A minibinder against a secreted protein from Actinomycetes

The binder covers a patch of beta strands and adjoining loops on its target, a secreted protein from Actinomycetes. This surface combines hydrophobic side chains, a few charged groups and exposed backbone available for hydrogen bonding. All structures and binding effects described here are predicted by computation, and none is measured in a laboratory.

Target sequence: MRSRVGTFLATSALVVGTSLTLGATDAAAADFTFSKSGVSADGSFDVKVYYGGDHAGTMEWNGDPSGSEPGDAFRVKDVLADGFGIEARMIDPTTGRSATTRGEPSPYTSGWNTGNLDEGTEVFIQVCAVKGTGAWCSIAYQGHA

Starting binder sequence: MNMSKEELKEYERIRQEVLAKAKSDEERKDINAMFAMIAKKVKSIEEAKKMVAAYGSEYFQLQ

On the starting binder's second helix, D30 forms a salt bridge with target K36, and K41 forms one with target D92. Between them, binder A33, M34 and M37 cover a region that includes target F124, I139 and A140. The third helix and the following loop meet target I91, Q126, C137 and I139. Each trial mutates the best design so far, called the parent, and is compared with it.

Trial 1 combines M37R and Y55L and ranks worse. Binder R37 keeps methionine's packing against target D92 and F124 and adds salt bridges to D92 and E122. Binder L55 still touches target I91 and gains a backbone hydrogen bond to Q126. However, the binder shifts, and although its E26 and E27 gain contacts, D30, A33 and M34 each lose some packing. The new charge pairs may not compensate for that rearrangement.

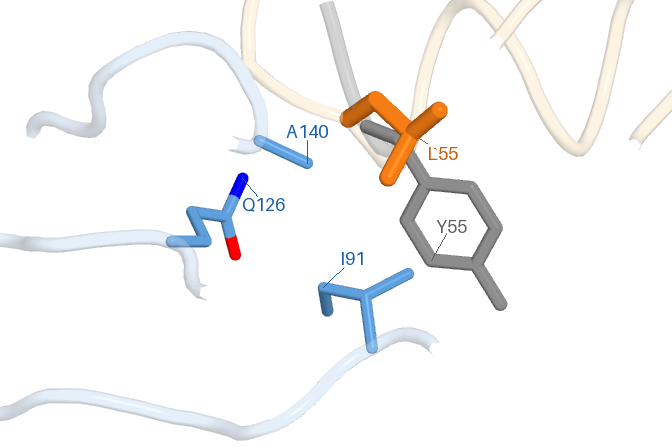
Y55L is shown near target I91, Q126 and A140, with the old side chain gray, the new one orange and target residues blue. Here and below, any dashes link polar atoms that lie close in one sampled model; the discussion ignores those that don't recur across predictions.

Trial 2, with D30L, Y55M and Y59L, is predicted to diminish binding greatly. In the parent, D30 pairs with target K36, lies against Y141 and hydrogen bonds to the backbone of Q142, while the two binder tyrosines cover target I91 and I139. Leucine cannot reproduce aspartate's polar interactions, which is one plausible cause. The variant cannot be placed reliably, so its own contacts are unknown.

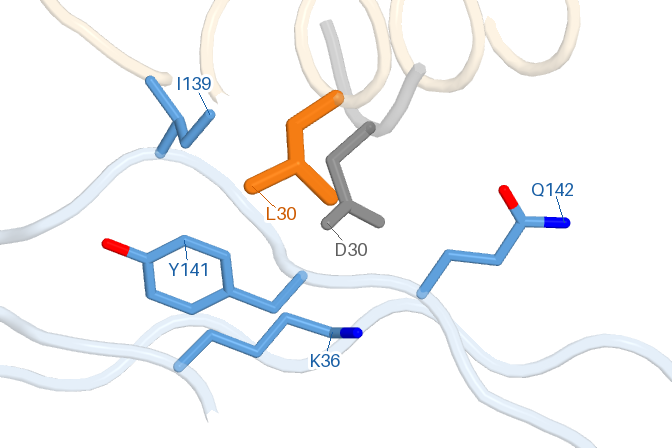
D30L is shown with target K36, I139, Y141 and Q142.

In trial 3, D30G and G56W are computed to be strongly unfavorable, again leaving no dependable pose. Glycine removes the carboxylate that engages target K36 and Q142, and tends to destabilize helices. Tryptophan adds a large ring in the third helix, where binder G56 only grazes target I139. Either mutation could be responsible.

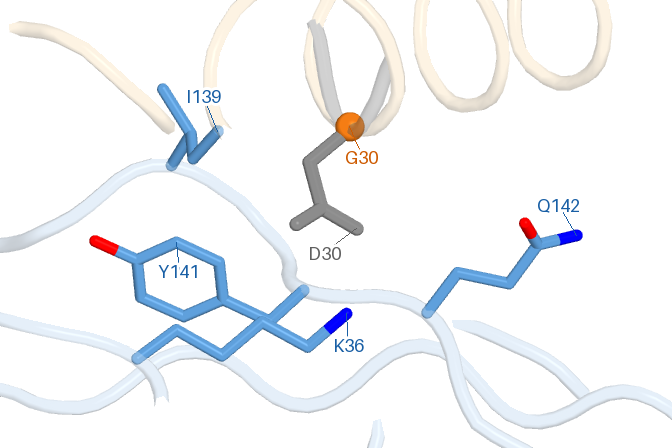
The site of D30G appears with target K36, I139, Y141 and Q142.

Trial 4 introduces E7D, E26Q and S57G, and the design ranks better. Binder position 7, in the first helix, has no lasting target contact before or after. In the second helix, Q26 rests against target K36, whereas E26 had no stable partner. In the loop, G57 gives up serine's hydrogen bond to the target C137 backbone and only brushes C137, S138 and I139. The pose shifts, perhaps because glycine lets the loop settle differently. All three mutations carry forward.

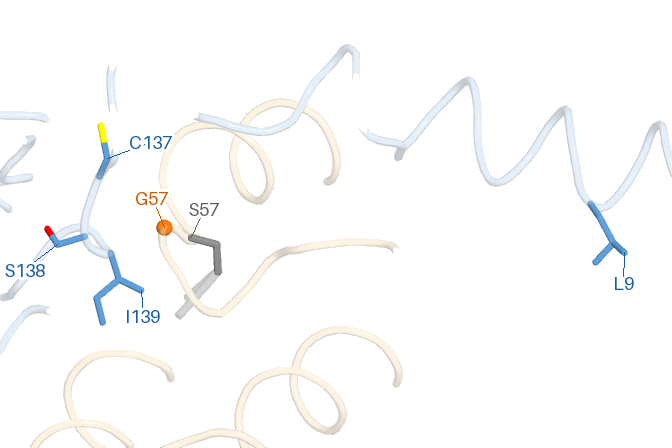
S57G is shown beside target C137, S138 and I139.

Trial 5 pairs K23E with L62G and leaves the ranking essentially unchanged. Both are binder loop positions: 23 has no regular partner in either form, and 62 loses only a glancing contact with target S12. Their peripheral placement may explain the tolerance, although the pose moves and binder D30 loses its hydrogen bond to target Q142. The parent is retained.

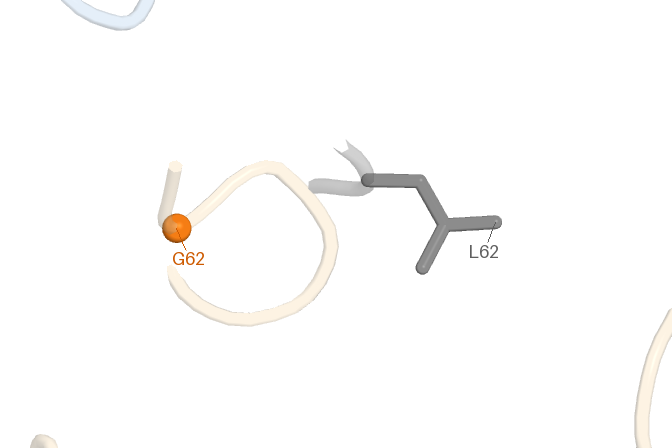
L62G is shown with no target residue close enough to draw.

Trial 6 makes the single mutation M37F, which ranks far worse. Phenylalanine touches target D92 and F124 as methionine does, but the binder moves. Its Y55 gains packing with target A140, while A33 leaves target F124, M34 leaves A140, and D30 loses its bond to Q142. A rigid aromatic ring at 37 seems to keep the rest of the second helix from seating well.

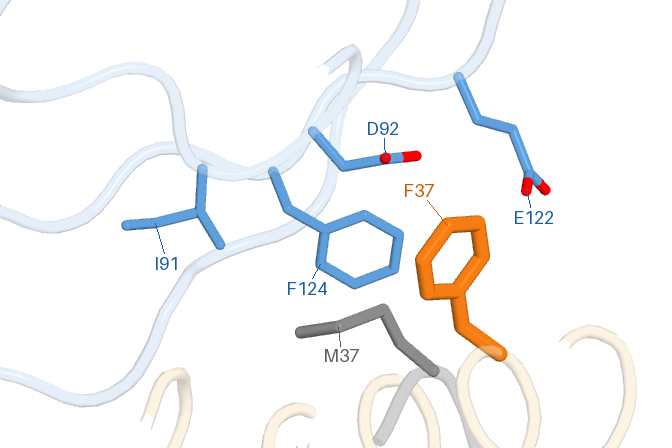
M37F appears among target I91, D92, E122 and F124.

In trial 7, K23R, I31V and M37Y are predicted to diminish binding sharply. Binder R23 gains a hydrogen bond to the target F32 backbone, and V31, like isoleucine, only skims target I139. Binder Y37 keeps contact with target F124, reaches E122 and hydrogen bonds to D92. Yet binder Q26 leaves target K36, and A33 and D30 lose the same contacts as with M37F. That resemblance points to the aromatic ring as the likely problem.

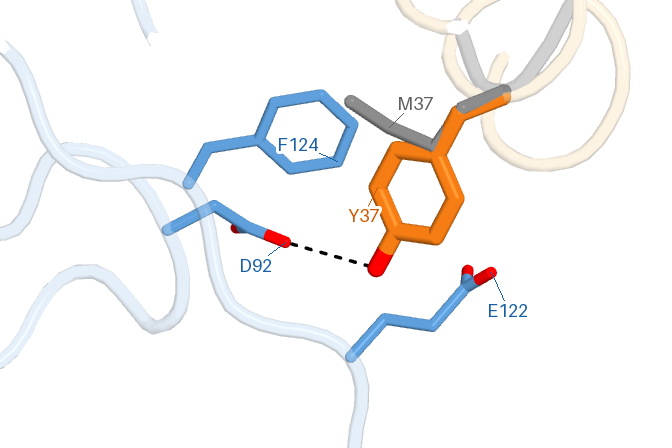
M37Y is shown with target D92, E122 and F124.

Trial 8 applies Q26E and G57S, restoring two starting residues, and is computed to be unfavorable. Binder E26 no longer touches target K36. Binder S57 makes a backbone hydrogen bond with target C137, but E58 loses its own to C137, and Y55 loses one to target A140. Since D7 is still present, the gain in trial 4 probably comes from Q26, G57 or both.

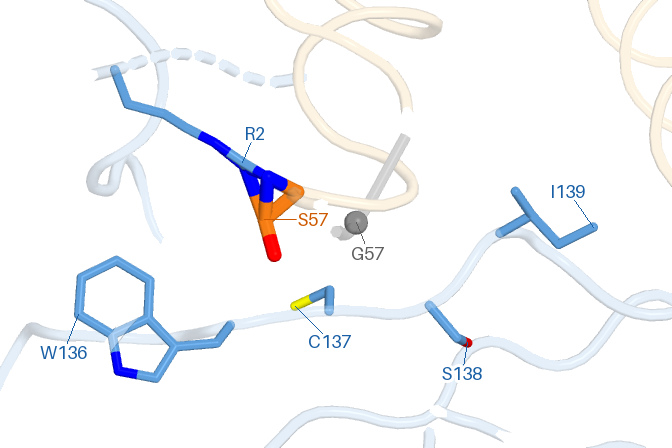
G57S appears alongside target W136, C137, S138 and I139.

Trial 9, M1Q alone, ranks about level with the parent and is not kept. The pose shifts, but neither residue at the binder's amino terminus holds a contact with the target, consistent with a neutral change.

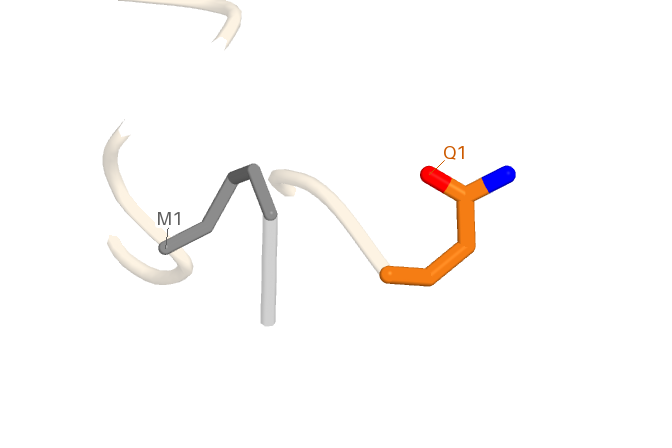
M1Q is shown without any target residue in drawing range.

Trial 10 combines M1Q with M37I and is predicted to boost binding. Because M1Q alone is neutral, the credit most likely belongs to I37, which preserves the packing against target D92 and F124. In the shifted pose, binder E27 meets target I139 and Y141 and hydrogen bonds to Y141, while D30, A33 and M34 each give up some packing. The compact, branched side chain may let the helix lie in a more favorable position. This variant becomes the parent.

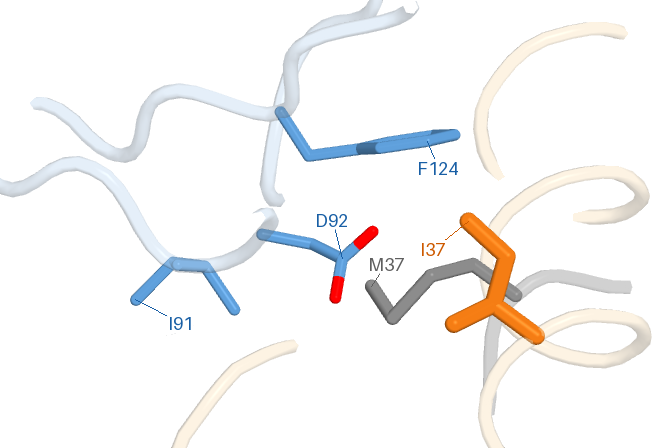
M37I is shown with target I91, D92 and F124.

With M34R and G56S, trial 11 ranks far worse and yields no reliable placement. In the parent, M34 lightly touches target F124 and A140, and G56 lies just within reach of target Q126, S138 and I139. Arginine would bring charge to a largely nonpolar spot, and even serine may crowd the third helix's approach. The two effects cannot be separated.

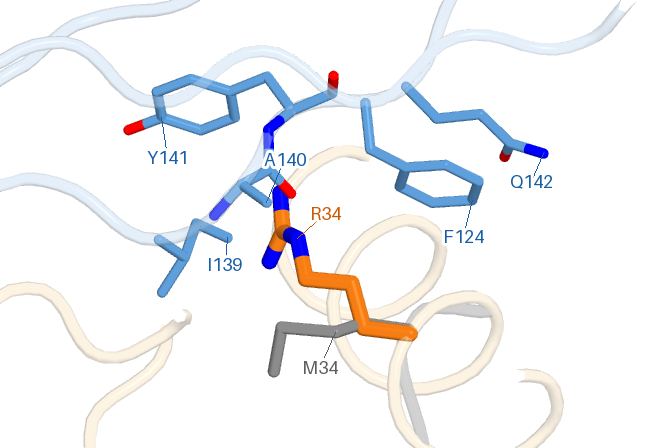
M34R appears with target F124, I139, A140, Y141 and Q142.

Trial 12 makes Y55T and G57R, which are computed to be highly unfavorable. The parent's Y55 lies against target I91 and uses its backbone to bond with Q126 and A140, while G57 sits lightly by target Q126, C137 and S138. The variant's pose is too uncertain to interpret. Threonine offers less packing surface than tyrosine, and arginine may be too bulky for this turn of the chain.

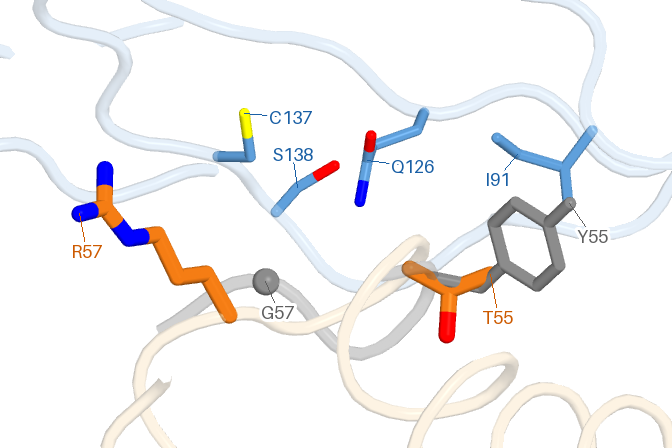
Y55T and G57R are shown near target I91, Q126, C137 and S138.

In trial 13, A33I and M34Y rank far below the parent, with no trustworthy pose. Beforehand, binder A33 rests directly on target F124, and M34 grazes F124 and A140. Enlarging both neighbors plausibly overfills the space between the helix and the target.

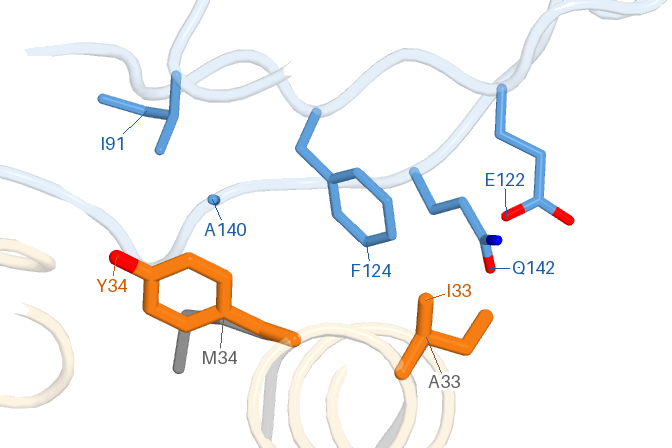
A33I and M34Y appear with target I91, E122, F124, A140 and Q142.

Trial 14 brings together E27Q, D30A and I37V and is predicted to diminish binding severely. Alanine cannot make D30's salt bridge to target K36 or its hydrogen bond to Q142. Glutamine alters the group that bonds to target Y141, and valine shortens the side chain facing D92 and F124. No placement is convincing, so the loss cannot be assigned to one mutation.

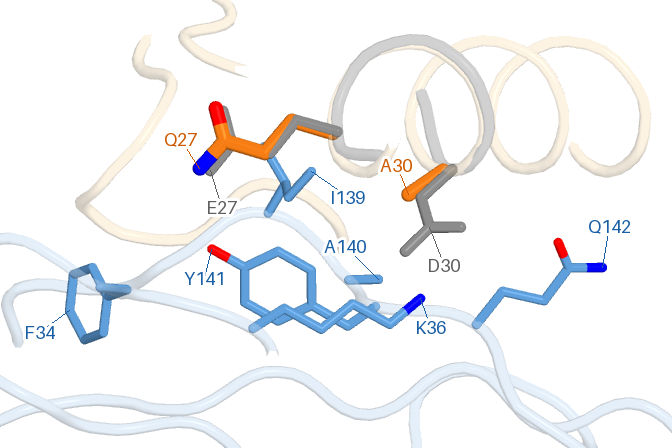
D30A and E27Q are shown with target K36, I139, Y141 and Q142.

Trial 15 makes one mutation, Q61H, and ranks better. Neither glutamine nor histidine at this binder loop position keeps a target contact. Elsewhere, binder Y55 gains packing against target F124, but the contacts do not explain how histidine produces the improvement. H61 is carried forward.

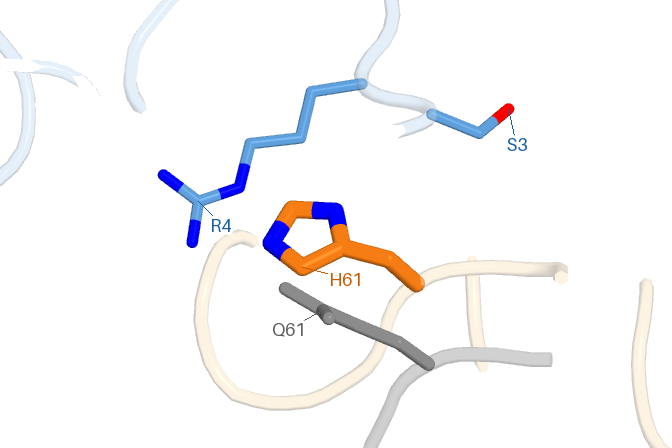
Q61H is shown with target S3 and R4.

In trial 16, E27R, E58D and L62A are computed to be very unfavorable. Binder R27 abandons target I139 and Y141 for the backbone of A29 and F32. Binder D58 keeps the backbone bond with target C137 and adds contacts there, but loses glutamate's packing on W136. Position 62 remains uninvolved. As the pose shifts, binder D30 moves to target I139 and Y141 and loses its links to K36 and Q142. The charge reversal at 27 may displace this polar network, though it is not tested alone.

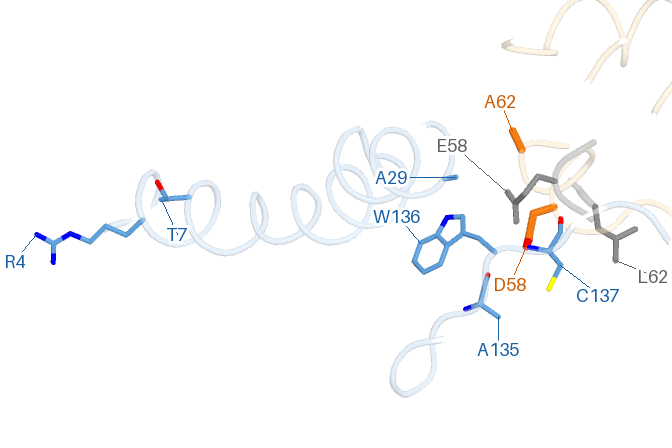
E58D and L62A appear with target residues including A135, W136 and C137.

The best design is the one from trial 15, which carries M1Q, E7D, E26Q, M37I, S57G and Q61H. It ranks far better than the start, and its interface is predicted with confidence.

Final binder sequence: QNMSKEDLKEYERIRQEVLAKAKSDQERKDINAMFAIIAKKVKSIEEAKKMVAAYGGEYFHLQ

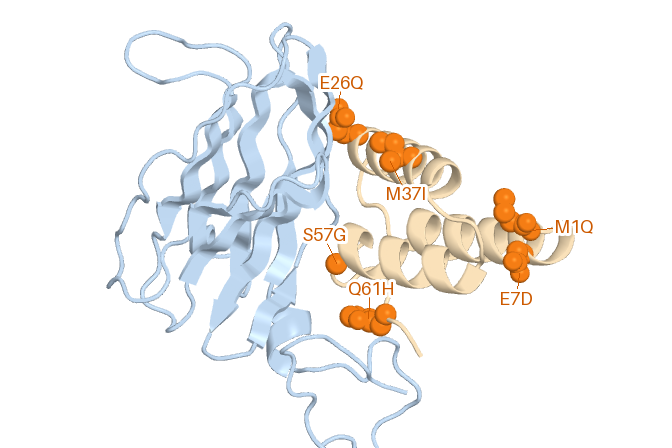
The whole final complex is shown with the target pale blue, the binder pale orange and side chains that differ from the start as orange spheres.

Against this target, the predictions favor a second helix with polar groups flanking a compact hydrophobic center. At one end, binder D30 engages target K36 and the Q142 backbone, E27 bonds to target Y141, and Q26 rests on K36. At the other, binder K41 pairs with target D92. Between them, binder I31 touches target I139, and A33, M34 and I37 gather on target F124, with isoleucine the best residue tried at 37. Further along, the predictions favor an aromatic Y55 against target I91 and F124, and backbone hydrogen bonds from binder A54, Y55 and E58 to target Q126, A140 and C137, respectively. Binder E58 and Y59 cover target W136 and I139, and histidine is preferred at 61 for unclear reasons.

The clearest thing to avoid is an aromatic ring at binder position 37. Replacing D30, E27 or Y55, enlarging A33 or M34, and adding side chains at G56 or G57 also accompany worse rankings, although that evidence comes from combined mutations. Extra salt bridges or hydrogen bonds do not ensure better predicted binding when the surrounding contacts are displaced.